# Tuning a helical minibinder against a PadR-family regulator

The starting design is a 63-residue minibinder that lays its second and third helices against a PadR-family DNA-binding transcriptional regulator from Ferrithrix thermotolerans.

Target sequence: MVGEYGTGRGGHRGGGRGVVRYVEASVLLLLAERPAHGYELNERLREVFPVPEQLPDVSTIYRALAYLEAQGAVHSTWTAGDGAGRKVHELTEVGRDLLSFWAARFQEEQTGLVRFLEHFERLMPPS

Starting design: SAAEVLSKAFSIVKEKSSTSSAKEVFKDLFKVLSDSDVSDDEAQRLFTKAAALYRSILKKKKQ

Modelled complex:
């Protein structure tokens, strides 16, 4: 599966695929708020991550950033002002489009879960 | 196939970039990708390529 960032997370046989989508979407969402360094994203990720019990390690976040940059969704520049040499990441217009794509996908998933629960309740109504 | 889905996505962008808003174009793209058999990872890559094309077309029209 192209685009997976599963190394370092365990449960690789299908267990991490949904989480990879969440890492990508969460990074895009945080960058839509403001540009950030990778370490800041690691600190902030728990604020938006859909499955808090499955927070990725920092290496997964850096791999997601590299992947998004290669796709043109993220633009990264070096912060050379203090000589520390850190990358600042920011969302491109394509990155904002991609964030909307994931939001639409998540909406479809939510709608499906609602339908499932409605069927369950019809079969198993509360007395 | 992914190639057929990409071709369809590019056609939408090329046909609608001058007459439709980004929201309308991406709504059509979402539908094509949702109706296809491609994985979420493939859908993401195909969408990103189509969005890049769309933004490129808009940028050239401003020049």
């Amino acid at each position: 599966m192209v685009g997976e960032y599963g190394t370092g997370r365990g449960g690789h046989r299908g267990g991490g695929r949904g989480v990879v989508r969440y890492v990508e979407a969460s990074v895009l969402l945080l960058l839509a708020e403001r540009p950030a360094h990778g370490y800041e994203l690691n600190e902030r990720l728990r604020e938006v991550f859909p499955v808090p019990e499955q927070l990725p390690d920092v290496s997964t976040i850096y791999r997601a950033l590299a992947y998004l940059e290669a796709q043109g969704a993220v633009h990264s520049t070096w912060t050379a002002g203090d000589g520390a040499g850190r990358k600042v990441h920011e969302l491109t217009e394509v990155g904002r489009d991609l964030l909307s794509f994931w939001a639409a996908r998540f909406q479809e998933e939510q709608t499906g879960l609602v339908r499932f629960l409605e069927h369950f309740e019809r079969l198993m109504p509360p007395s | 196939s992914a190639a057929e889905v990409l071709s369809k996505a590019f056609s939408i962008v090329k046909e609608k970039s001058s007459t439709s808003s980004a929201k309308e174009v991406f709504k059509d793209l979402f539908k094509v990708l949702s109706d296809s058999d491609v994985s979420d990872d493939e859908a993401q890559r195909l969408f990103t390529k189509a969005a890049a094309l769309y933004r490129s077309i808009l940028k050239k029209k401003k020049q």

The binder's Phe30, Ala43 and Phe47 gather around target Phe101, while binder Gln44 hydrogen-bonds to target Tyr67 and Gln71. Salt bridges flank this patch, linking binder Asp40 to target Arg21 and Arg105, and binder Arg55 to target Asp97.

All structures and binding outcomes here are computed, not measured. Each round makes substitutions in the binder and compares the result with the parent sequence, the best design up to that point.

## Round 1: Gln44→Tyr + Arg45→Met

Gln44→Tyr + Arg45→Met ranks far lower than the starting design. Besides making its hydrogen bonds, Gln44 nestles against target Leu98, Phe101 and Trp102, whereas Arg45 only grazes target Tyr67 and Gln71. The variant cannot be placed reliably on the target. A bulky tyrosine may not fit the glutamine's niche, though either substitution could contribute.

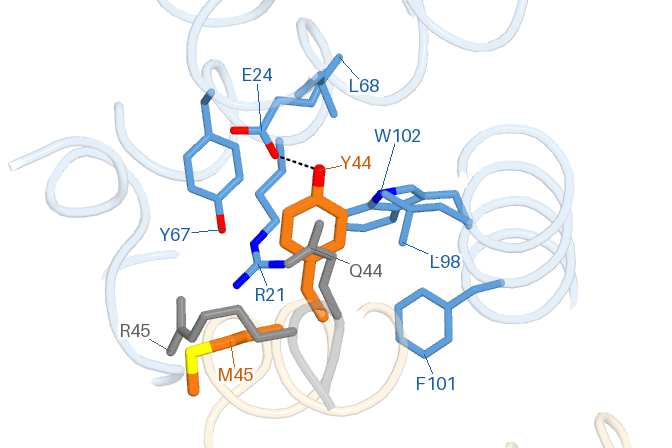
Gln44→Tyr + Arg45→Met, with old side chains in gray, new ones in orange and target residues, including Tyr67, Leu98 and Trp102, in blue. These views use one predicted model apiece and draw its polar contacts as dashes; the description keeps to bonds found in a majority of the models.

## Round 2: Phe26→Ile + Phe47→Leu

Phe26→Ile + Phe47→Leu comes out far behind in the prediction. In the parent sequence, both rings touch target Asp97, and Phe47 also covers target Leu98 and Phe101. No dependable binding mode emerges without them, suggesting that smaller aliphatic side chains cannot replace the broad aromatic surface at one or both positions.

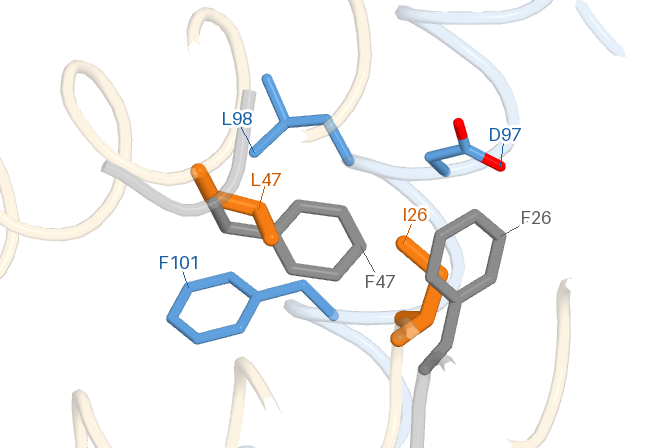
Phe26→Ile + Phe47→Leu beside target Asp97, Leu98 and Phe101.

## Round 3: Asp41→Asn + Ala52→Leu

Asp41→Asn + Ala52→Leu ranks higher and becomes the parent sequence. Neither aspartate nor asparagine at position 41 keeps a steady hold on the target. Ala52 only brushes target Val94, but the longer leucine settles against it. That hydrophobic contact is the likelier source of the gain, although it is not tested alone.

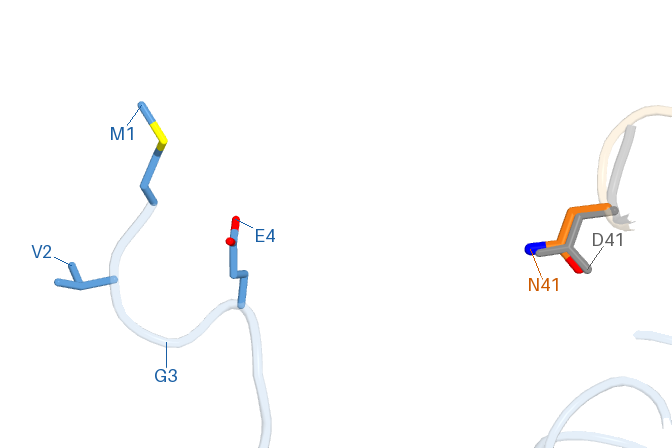
Asp41→Asn with target Met1, Val2, Gly3 and Glu4.

## Round 4: Ala43→Asp + Gln44→Asp

Ala43→Asp + Gln44→Asp is predicted to destabilize the complex severely. Ala43 lies at the fringe of target Phe101 and Arg105, while Gln44 hydrogen-bonds to target Tyr67 and Gln71 and leans on Leu98 and Trp102. The variant's placement is uncertain, plausibly because carboxylates are costly to strip of water beside these nonpolar residues.

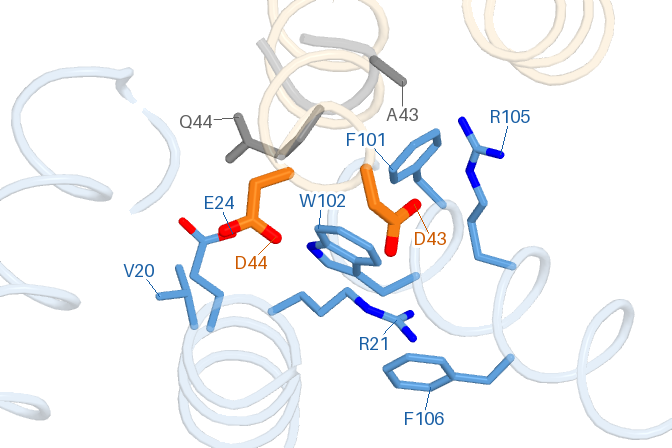
Ala43→Asp + Gln44→Asp, overlaid on the parent's pose, near target Glu24, Phe101, Trp102 and Arg105.

## Round 5: Phe30→Tyr + Arg55→Val

With Phe30→Tyr + Arg55→Val, the design ranks far lower. Phe30 rests against target Phe101, Ala104, Arg105 and Glu108, and Arg55 runs along target Glu93 and Val94 while pairing with Asp97. The prediction finds no convincing arrangement for the variant. Valine cannot form the salt bridge, and tyrosine's added hydroxyl may be a further burden.

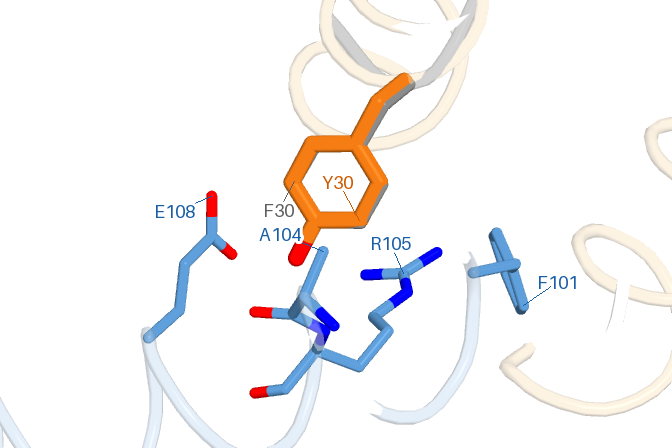
Phe30→Tyr, overlaid on the parent's pose, with target Phe101, Ala104, Arg105 and Glu108.

## Round 6: Phe26→Met + Ala51→Val

Phe26→Met + Ala51→Val falls far behind in the prediction. Both positions keep their contact with target Asp97. Val51 also reaches target Val94, which binder Arg55 no longer touches, and binder Gln44 gains packing against target Tyr67. Valine may crowd the arginine, or the Phe26 ring may be missed, but these modest shifts do not explain so large a drop.

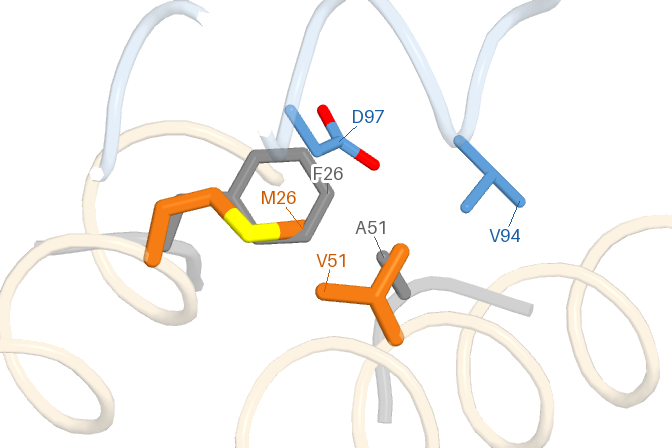
Phe26→Met + Ala51→Val next to target Val94 and Asp97.

## Round 7: Arg55→Lys

Arg55→Lys alone is predicted to destabilize the complex greatly. Arginine's contacts with target Glu93, Val94 and Asp97 give way to a model with no well-defined interface. Since lysine is also positive, charge appears insufficient. The site probably needs arginine's longer reach or its flat guanidinium group, which pairs well with a carboxylate.

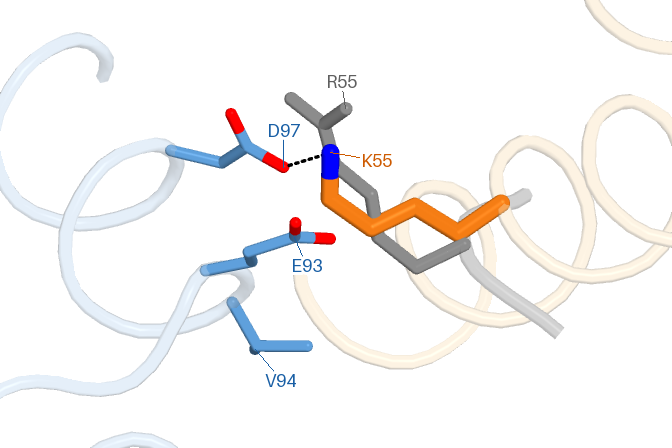
Arg55→Lys with target Glu93, Val94 and Asp97.

## Round 8: Ala9→Leu

Ala9→Leu comes out ahead in the prediction and is carried forward. Position 9 sits in the binder's first helix, with no lasting target contact before or after. Elsewhere, binder Phe30 loses touch with target Arg105 and Glu108. The contacts do not explain the gain, though leucine might firm up the binder's own fold.

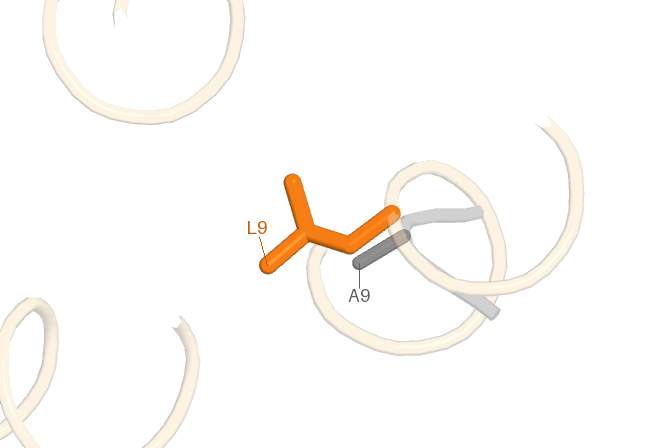
Ala9→Leu, with no target residue near enough to be drawn.

## Round 9: Ser34→Ala + Asp40→Asn

Ser34→Ala + Asp40→Asn ranks far below the parent sequence. Ser34 hydrogen-bonds to target Glu108, which alanine merely skims. Asp40 forms salt bridges with target Arg21 and Arg105 and touches Trp102, whereas asparagine is left with a hydrogen bond to Arg105. Neutralizing it removes a possible repulsion from target Glu109, but the polar interactions lost at these positions seem to matter more.

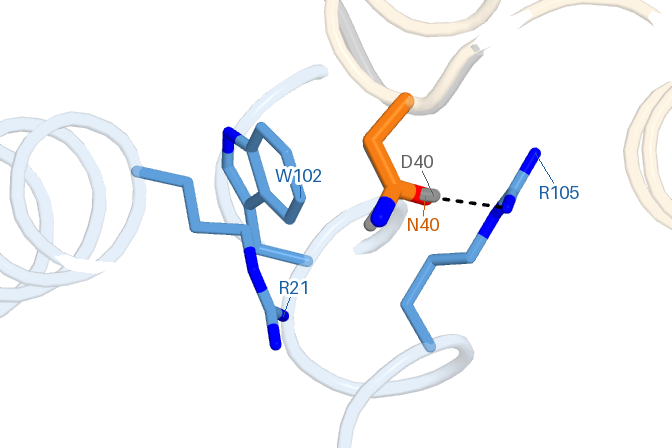
Asp40→Asn among target Arg21, Trp102 and Arg105.

## Round 10: Leu33→Met + Arg55→Tyr

The prediction puts Leu33→Met + Arg55→Tyr far behind. Leu33, in the second helix, helps enclose target Phe101, and Arg55 supplies the salt bridge to target Asp97. The variant has no trustworthy docked position. Tyrosine's lack of positive charge is a likely cause, while the methionine's effect cannot be separated out.

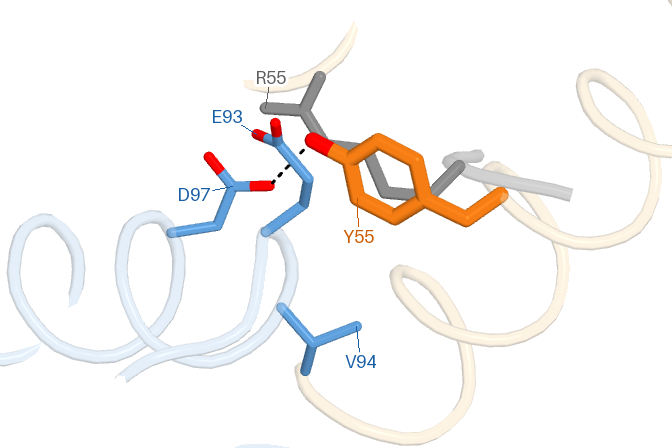
Arg55→Tyr alongside target Glu93, Val94 and Asp97.

## Round 11: Lys61→Leu

Lys61→Leu ranks about level with the parent sequence and is not kept. Near the end of the third helix, neither side chain consistently meets the target, which may be why exchanging a charge for a hydrophobic group matters so little.

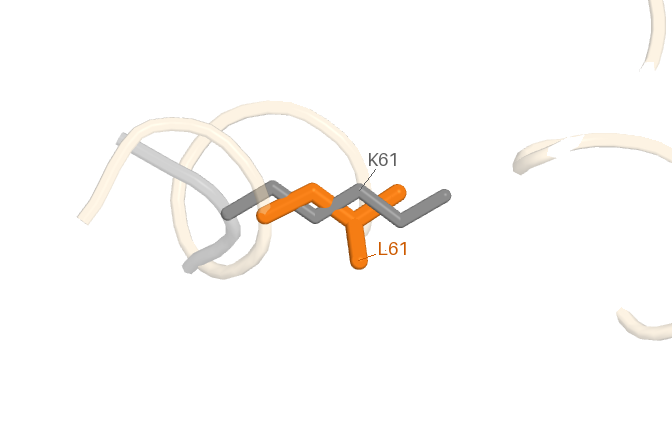
Lys61→Leu, with no target residue within drawing range.

## Round 12: Gln44→Asp + Thr48→Phe

A large predicted destabilization follows from Gln44→Asp + Thr48→Phe. In the current parent sequence, Gln44 hydrogen-bonds to target Glu24 and Gln71 and lies against Leu98, Phe101 and Trp102. Thr48 also touches target Gln71. The variant's interface is unresolved, but aspartate could repel Glu24, and phenylalanine could be too large for threonine's place.

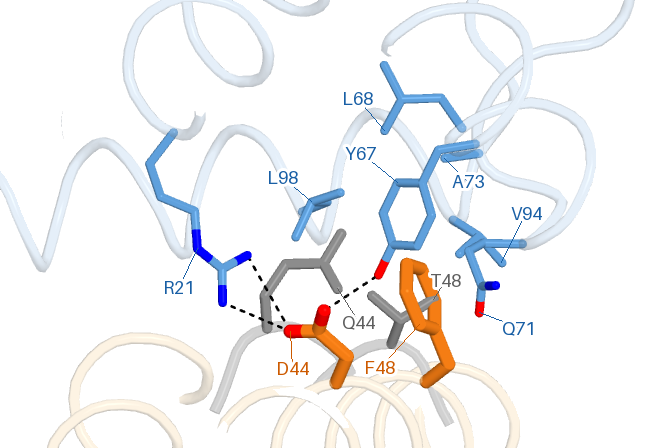
Gln44→Asp + Thr48→Phe near target Tyr67, Leu68, Gln71 and Leu98.

## Round 13: Asn41→Met + Lys60→Leu

Asn41→Met + Lys60→Leu is predicted to stabilize the complex, and both substitutions join the parent sequence. Where asparagine has no steady partner, methionine lies against target Arg21 and Trp102. Position 60 stays out of the interface. A flexible, nonpolar side chain suits a tryptophan ring and an arginine's aliphatic stem, so Met41 is the more plausible contributor, although Leu60 may play a part.

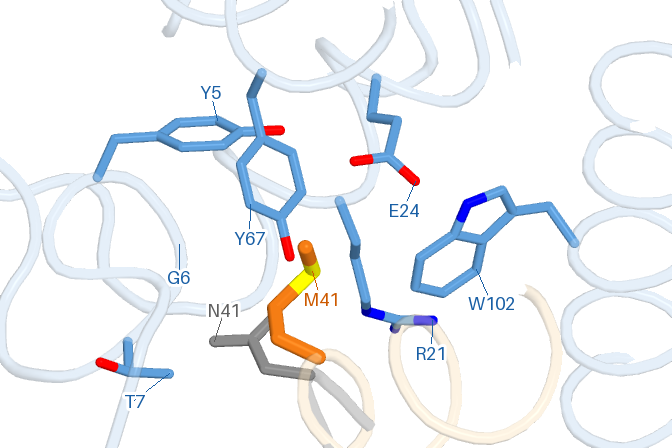
Asn41→Met with target Tyr5, Arg21, Glu24, Tyr67 and Trp102.

## Round 14: Glu42→Gln

Glu42→Gln leaves the ranking essentially unchanged, so the parent sequence stands. Although its neighbors in the third helix touch the target, position 42 makes no persistent contact as either residue. Its negative charge appears dispensable.

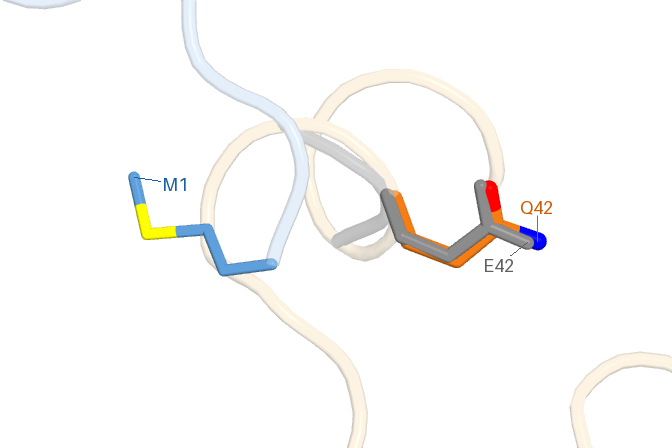
Glu42→Gln with target Met1.

## Round 15: Met41→Asp + Ala51→Leu

Met41→Asp + Ala51→Leu ranks far lower. Met41 contacts target Arg21 and Trp102, and Ala51 sits against target Asp97, but the variant cannot be docked with any certainty. The starting design accommodates Asp41, so suspicion falls on crowding by Leu51, perhaps compounded by the lost methionine contacts.

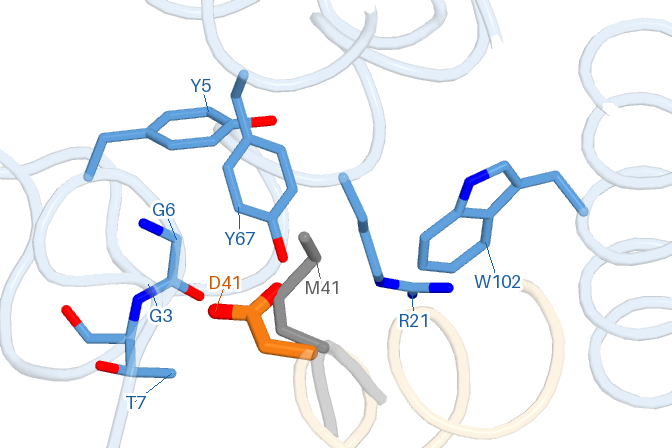
Met41→Asp, overlaid on the parent's pose, near target Tyr5, Arg21, Tyr67 and Trp102.

## Round 16: Arg55→Phe

Arg55→Phe trails the parent sequence by a wide margin in the prediction. Arginine combines packing against target Glu93 and Val94 with the Asp97 salt bridge, and no reliable complex appears with phenylalanine in its place. A nonpolar ring seems a poor match for this acidic stretch.

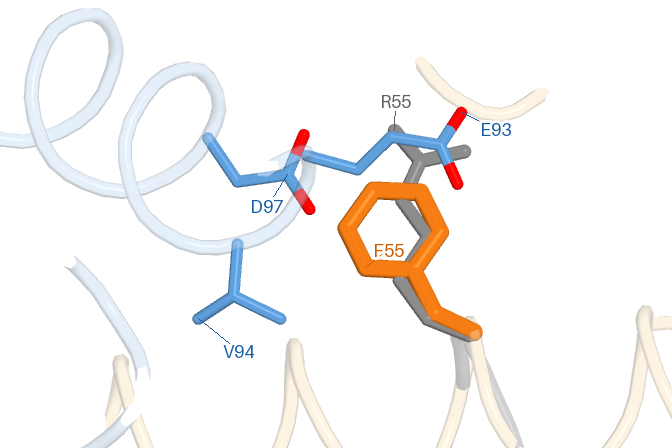
Arg55→Phe, overlaid on the parent's pose, with target Glu93, Val94 and Asp97.

## Round 17: Ala43→Asp + Gln44→Glu

Ala43→Asp + Gln44→Glu comes out far behind in the prediction. Ala43 touches target Phe101, and Gln44 hydrogen-bonds to target Glu24 and Gln71, while the variant finds no clear seat. Glutamate keeps glutamine's shape but trades a hydrogen-bond donor for a charge that probably repels Glu24. Aspartate beside Phe101 could also be responsible.

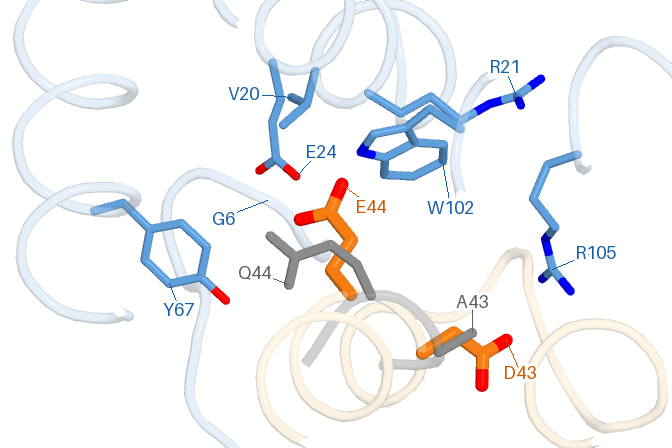
Ala43→Asp + Gln44→Glu, overlaid on the parent's pose, near target Arg21, Glu24, Trp102 and Arg105.

## The resulting design

The best design is the one from round 13, which differs from the start by Ala9→Leu + Asp41→Met + Ala52→Leu + Lys60→Leu. It ranks far higher than the starting design, and its interface is predicted with confidence.

Final sequence: SAAEVLSKLFSIVKEKSSTSSAKEVFKDLFKVLSDSDVSDMEAQRLFTKAALLYRSILKLKKQ

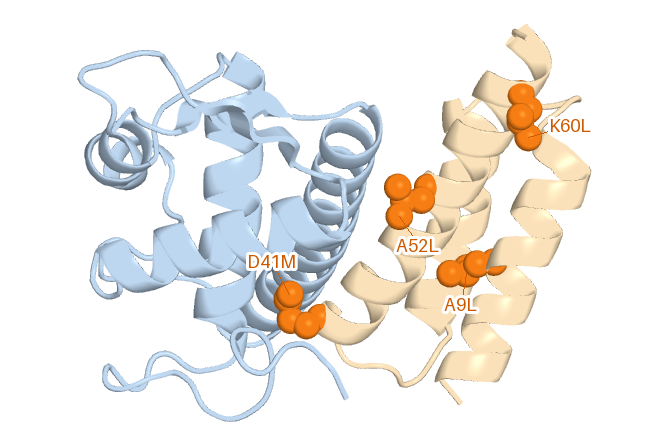
The whole final complex, with the target in pale blue, the binder in pale orange and side chains that differ from the start as orange spheres.

## What this target wants from a binder

The predictions favor a hydrophobic center, with binder Phe30, Leu33, Ala43 and Phe47 around target Phe101, and binder Phe26 alongside at target Asp97. They also favor closely matched polar partners. The clearest is binder Arg55 at target Asp97, where even lysine ranks far lower. Paired substitutions give less direct support to a negative Asp40 facing target Arg21 and Arg105, a Ser34 hydroxyl for target Glu108, and a neutral Gln44 amide for target Glu24 and Gln71.

Predicted gains come with nonpolar side chains around this intact core: Leu52 against target Val94 and Met41 against target Arg21 and Trp102, each introduced with another substitution. Leu9 improves the ranking from outside the interface.

The changes to avoid, by these predictions, are replacing Arg55, placing acids at binder positions 43 and 44, adding bulk at 44, 48 or 51, and exchanging the interface phenylalanines. Only the first is established by single substitutions, so the others remain inferences from pairs.